The surface this nanobody covered was a patch of beta strands and adjoining loops, with small hydrophobic side chains in one part and charged and polar ones in another. It belonged to Gel scht, a protein from the Telluria group. The structures and binding outcomes described here all came from computation, and none was measured.

The target, possibly one domain of the protein, had this sequence: MSALLVGGAALAAGPDDPSVQIKAPQASYKLHAQEFRDFAYVYVLANAQAIRFTQTGRRYWASLGSADKVELYPVAANVFVTQAGARVEFSDQGEQVAIDNFERLPSSAALGASKVRMVAAR

The nanobody started as: EVQLVESGGGVVQPGGSLRLSCAASGFILSDYGMYWYRQAAGIERELIASITRRGSILYADSVKGRFTISRDNSENTMYLQMNSLRAEDTGLYYCVKREADGRDAETPDLVWGQGTLVTVSS

Computed backbone of the complex, before any changes:
């Protein structure tokens, strides 16, 4: 028997499980209702895909092409992140958007690449 | 009837310049988002420049500093000034109009011109 297991988290699947730790990105910013209305449109990406942004209550979503929507967590008035680590930044009152780590969106068509930056306008 | 007619393409040496025009008819150009796309052989179409209804401009990184989008509302015409041309700028250049859509739209509705060919070769 190992005394290290008494001090470790081997008997608990609690908060020190690395996979659980990254599944709940935090909204670190509270948007006023009007702040998302300028973003809630469909955008044409540089690769010709479309991405749509929506709001339901106080939850925000992105849908790339026909993929299932993914939740966006606000980290600034114009910046959102997904659980998988894509980062969405709107500019010019929502007329433009940039997406870092674009390959982390479902159906991104970013074949095997990493740290893809995608841009769009509306 | 909406029409977009591109012109100004041609053959130019590396380091040269061309000015593309997109004459619009059937709508007021400044009421809509307008785009320049390019397609090289064997490559997907890419966004190179856009100008929004509000006048905000976006450039792809590959052309930033070399290309300038503009519009002349009195002639209902959009332009792309292309300077310091490189071989990789060779392709078919499309003028694209964004149809107006509401927040409930799932896909963008775009009208494409027929394209004007730019060839950069020595």
């Amino acid at each position: 028997m190992s005394a290290l297991l008494v001090g470790g988290a081997a008997l608990a699947a609690g908060p020190d499980d690395p996979s659980v730790q990254i599944k709940a990105p935090q909204a670190s910013y509270k948007l006023h209702a009007q702040e998302f209305r300028d973003f809630a449109y469909v955008y044409v990406l540089a690769n010709a895909q479309a991405i749509r942004f929506t709001q339901t209550g106080r939850r925000y979503w992105a849908s790339l092409g026909s993929a299932d929507k993914v939740e966006l967590y606000p980290v600034a008035a114009n910046v959102f992140v997904t659980q998988a680590g894509a980062r969405v930044e709107f500019s010019d009152q929502g007329e433009q958007v940039a997406i870092d780590n674009f390959e982390r969106l479902p159906s991104s068509a970013a074949l095997g690449a990493s740290k893809v930056r995608m841009v769009a306008a509306r | 009837e909406v029409q977009l007619v591109e012109s100004g393409g041609g053959v130019v040496q590396p380091g040269g310049s061309l000015r593309l025009s997109c004459a619009a008819s059937g709508f007021i150009l400044s009421d809509y988002g307008m785009y320049w796309y390019r397609q090289a052989a064997g490559i997907e179409r890419e966004l190179i420049a856009s100008i929004t209804r509000r006048g905000s401009i976006l450039y792809a990184d590959s052309v930033k500093g070399r290309f300038t989008i503009s519009r002349d509302n009195s002639e209902n015409t959009m332009y792309l000034q292309m300077n310091s041309l490189r071989a990789e700028d060779t392709g078919l250049y499309y003028c694209v109009k964004r149809e107006a859509d509401g927040r409930d739209a799932e896909t963008p509705d775009l009208v494409w011109g027929q394209g004007t060919l730019v060839t950069v070769s020595s």

Residues are numbered sequentially along each chain, without an antibody scheme. Initially, the binder's CDR2 loop lay against target Asp92, Glu95 and Gln96, while CDR3 covered target Tyr41, Val42 and Val44. Each design was made from, and compared with, the best so far, which we'll call the reference.

The first design combined S56I in CDR2 with D101Y in CDR3, and it scored below the start. Ser56 had hydrogen-bonded to target Asp92, whereas isoleucine only rested against Asp92 and Gln96. Asp101 had grazed target Tyr41, and tyrosine grazed both Tyr41 and Arg122. The missing hydroxyl was a plausible cost, though the two changes were not separated.

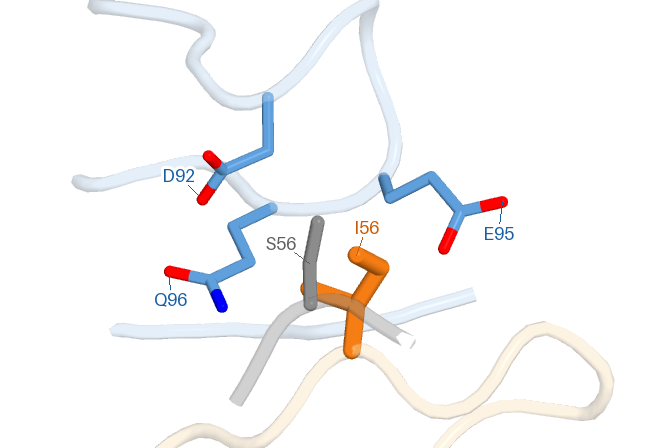
S56I is shown with the old side chain gray, the new one orange, and target Asp92, Glu95 and Gln96 blue. Here and below, any dashes link polar atoms that lie close in one sampled model; a bond that most other predictions lack is treated as absent in the text.

Next came R54K in CDR2 with P108W in CDR3, a pair predicted to bind better. Lysine kept arginine's contact with target Glu95, lost its hydrogen bond to Gln93, and sat near the like-charged Arg122. Pro108 had touched target Val42, Val44 and Ala50, while tryptophan touched Val42, Gln49 and Ala50. Hydrogen bonds also appeared from binder Ser56 to target Gln96, and through backbone between binder Glu106 and target Arg52. Neither change could take sole credit, and both entered the reference.

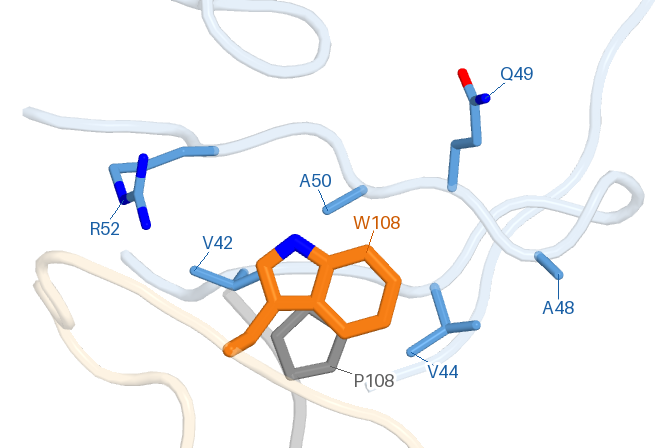
P108W is shown among target Val42, Val44, Gln49 and Ala50.

L58F, in CDR2, underperformed in silico. Leucine had leaned on target Gln96 and Val119, and phenylalanine kept only Val119. Perhaps the flat ring fitted this spot less well than a branched chain, and leucine stayed.

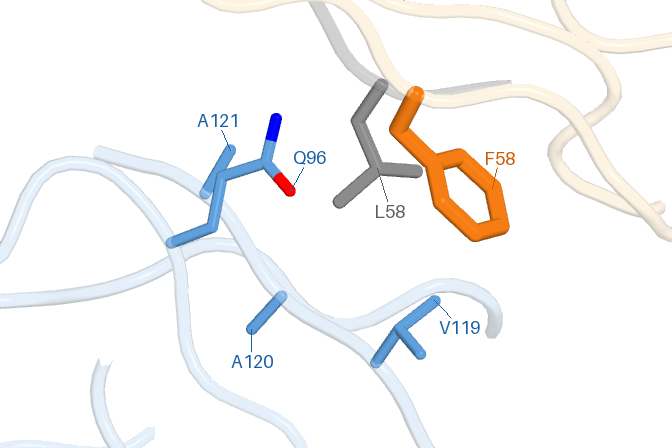
L58F appears beside target Gln96, Val119, Ala120 and Ala121.

In CDR3, G102E was predicted to be helpful. Glycine had made a backbone-to-backbone hydrogen bond with target Val42. Glutamate gave that up, but lay against target Tyr41 and Arg122 and formed a salt bridge with the arginine. Pairing opposite charges, along with the added packing, probably outweighed the lost bond. This design became the reference.

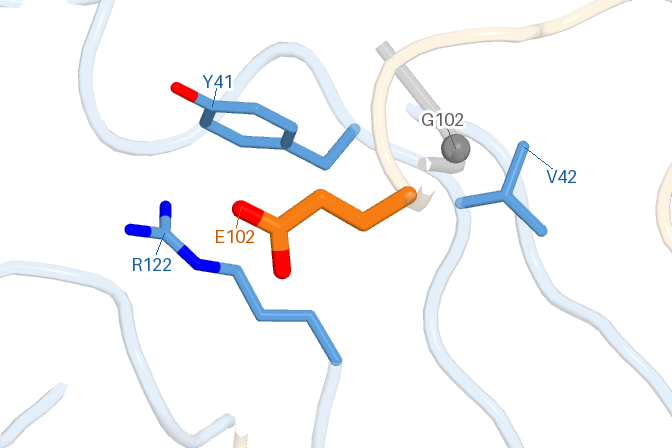
G102E is drawn with target Tyr41, Val42 and Arg122.

R98E reversed a charge in CDR3 and scored far below the reference. Arginine had donated a hydrogen bond to the backbone of target Val42 while lying across Val42 and Val44. With glutamate, the binder could not be placed reliably, so there were no new contacts to read. A shorter, acidic side chain would be unable to donate that bond.

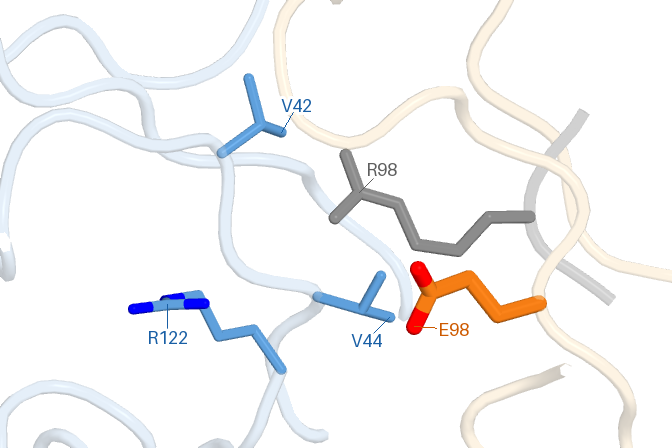
R98E is shown near target Val42, Val44 and Arg122.

Back at position 102, E102W was predicted to bind worse. Tryptophan still touched target Tyr41 but lost both the packing and the salt bridge with Arg122, and binder Thr52 lost touch with that arginine too. Aromatic bulk apparently could not replace the charge, so glutamate was kept.

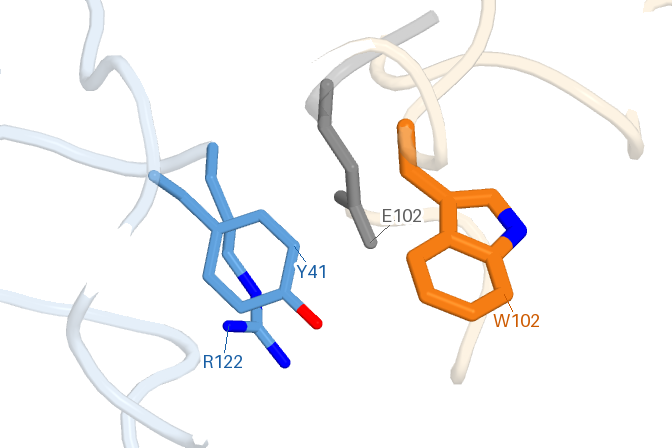
E102W appears with target Tyr41 and Arg122.

The CDR3 change R98I underperformed in silico by a wide margin, leaving no trustworthy model of the complex. Isoleucine might seem suited to the target's Val42 and Val44, but like glutamate it lacks arginine's reach and hydrogen-bond donors. Together, the two replacements suggested that those features mattered here.

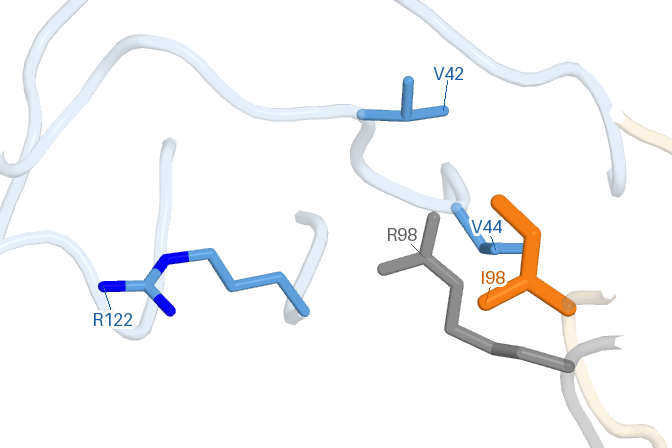
R98I is drawn beside target Val42, Val44 and Arg122.

A design pairing T52R in CDR2 with L110M in CDR3 was predicted to bind far worse. Thr52 had hydrogen-bonded to target Glu95 and touched Arg122, while Leu110 had rested on target Val44. Afterward, no dependable binding arrangement emerged. A long, positive side chain beside target Arg122 may have caused crowding or repulsion, but the methionine could also have contributed.

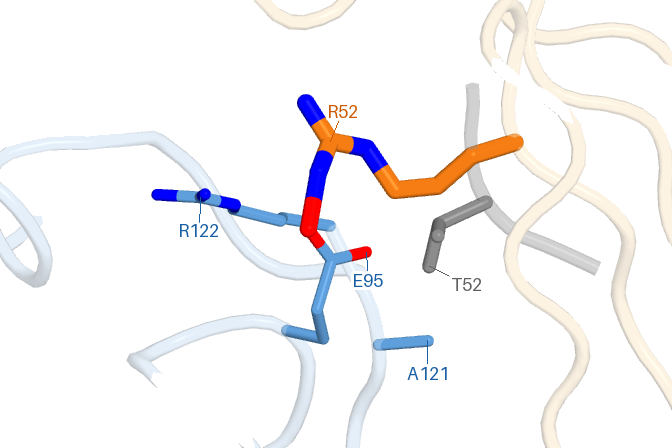
T52R is shown with target Glu95, Ala121 and Arg122.

I57N, in CDR2, scored below the reference. Isoleucine and asparagine both made the same backbone hydrogen bond with target Gln96, so the contacts did not explain the difference.

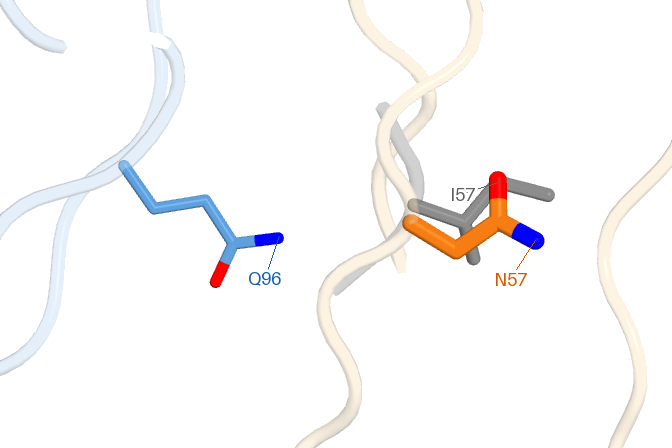
I57N appears next to target Gln96.

E106D shortened an acidic side chain in CDR3 and was predicted to be harmless, scoring about level with the reference. Both residues only brushed target Arg52, which presumably left little to gain or lose. The reference kept glutamate.

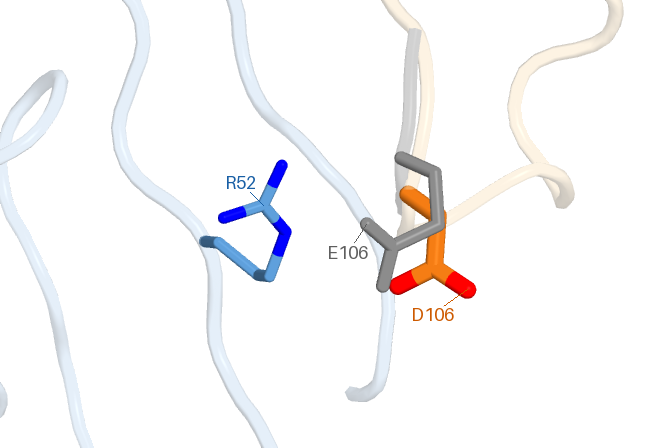
E106D is drawn alongside target Arg52.

In CDR2, S56D was predicted to be very harmful. Serine had hydrogen-bonded to target Asp92 and Gln96 and sat against Glu95. With aspartate, the binder's placement became uncertain. The likely trouble was a negative charge introduced beside two target acids, where a neutral hydroxyl had fitted.

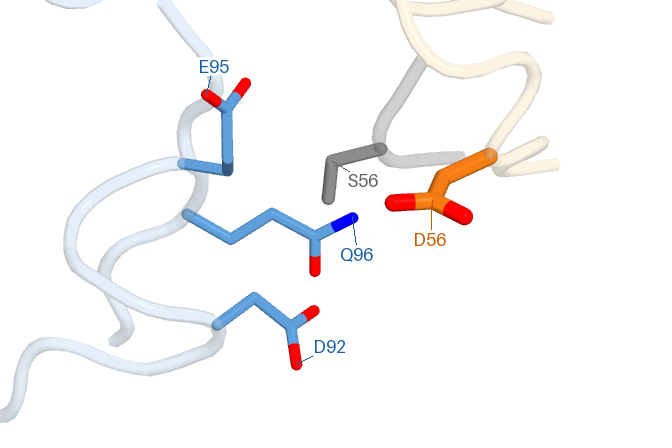
S56D is shown among target Asp92, Glu95 and Gln96.

G33D, in CDR1, scored far below the reference. Glycine had scarcely reached target Arg122, and aspartate pressed against it. Binder Tyr35 and Arg103 gained hydrogen bonds to the target backbone. However, binder Thr52 and Glu102 lost their packing against target Arg122, as did binder Arg98 against target Val42. The added side chain may have disturbed its neighbors, despite offering a complementary charge.

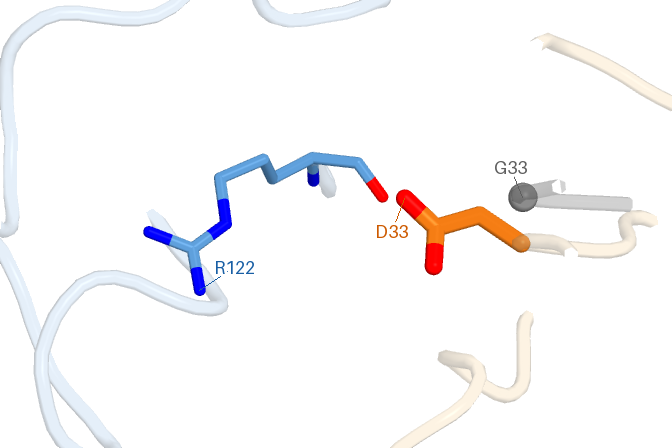
G33D appears beside target Arg122.

Back in CDR2, I57H underperformed in silico. Histidine kept the backbone hydrogen bond with target Gln96, as asparagine had, so again the contacts gave no explanation. Isoleucine may have supported the binder's own loop better than either polar replacement, and it stayed.

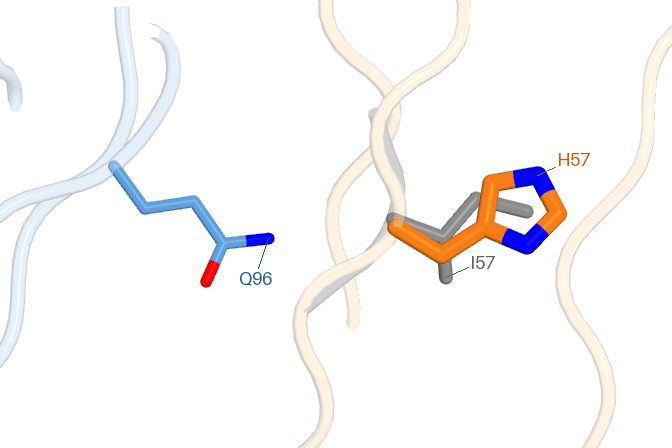
I57H is drawn with target Gln96.

In CDR1, Y35A was predicted to bind much worse. The tyrosine had covered target Val44, and the alanine design yielded no convincing complex. Trimming the ring to a methyl group probably removed important packing from the hydrophobic patch.

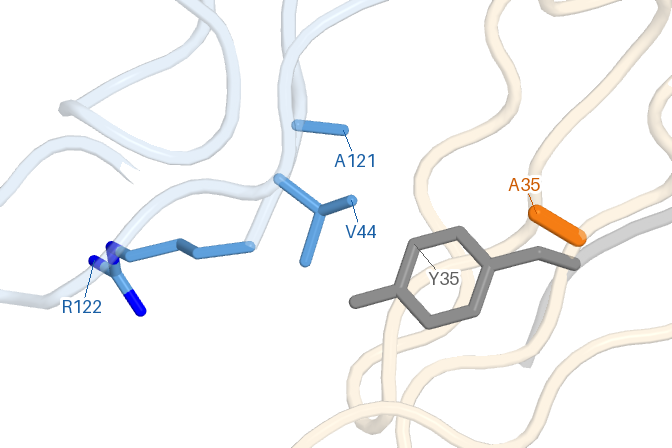
Y35A is shown with target Val44, Ala121 and Arg122.

W108V, in CDR3, outperformed the reference in silico. Tryptophan had been resting on target Val42 and Ala50, whereas valine sat on Val42 and Val44. Nearby, binder Asp101 took over the packing against target Tyr41 and Arg122 from binder Glu102, and binder Arg98 shifted its packing from target Val42 to Arg122. A compact, branched side chain may have fitted the two target valines better and let the loop resettle. The change was kept.

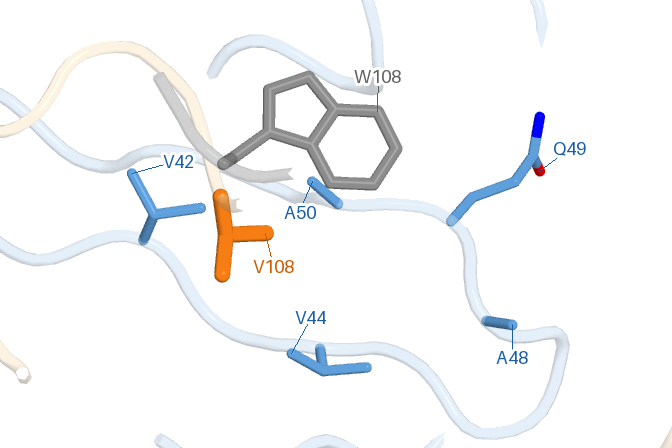
W108V appears among target Val42, Val44, Ala48, Gln49 and Ala50.

That design was the best overall. It carried R54K, G102E and valine in place of the original Pro108, and it was predicted to bind far better than the start, with a confidently modelled interface.

Its sequence was: EVQLVESGGGVVQPGGSLRLSCAASGFILSDYGMYWYRQAAGIERELIASITRKGSILYADSVKGRFTISRDNSENTMYLQMNSLRAEDTGLYYCVKREADERDAETVDLVWGQGTLVTVSS

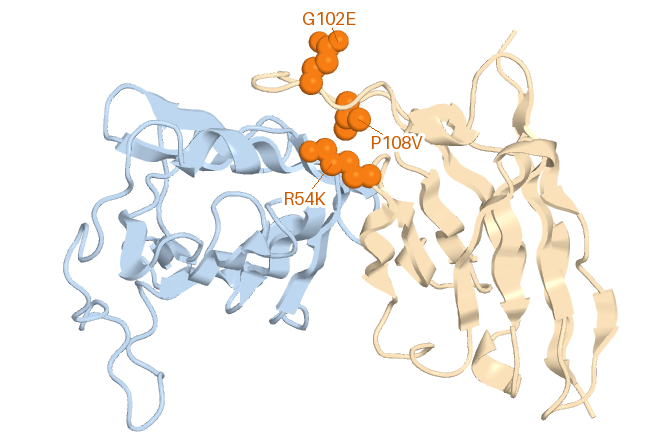
The final complex is shown with the target pale blue, the binder pale orange, and the side chains that differ from the start as orange spheres.

So what did this target want? Over its Val42 and Val44, the predictions favored hydrophobic cover, with the binder's tyrosine ring at 35 and valine rather than tryptophan at 108. They strongly favored arginine at binder position 98, reaching the backbone of target Val42. Near target Arg122, glutamate at 102 scored above glycine and tryptophan, although binder Asp101 held the salt bridge in the final model. Against target Asp92, Glu95 and Gln96, the favored binder had small hydroxyl side chains, Ser56 and less certainly Thr52, with branched Ile57 and Leu58 alongside.

The predictions argued against putting an acid at binder position 33, 56 or 98, a polar residue at 57, or a ring at 58 or 102. Among the costliest things to give up were the binder's Tyr35 ring and its long, hydrogen-bonding Arg98.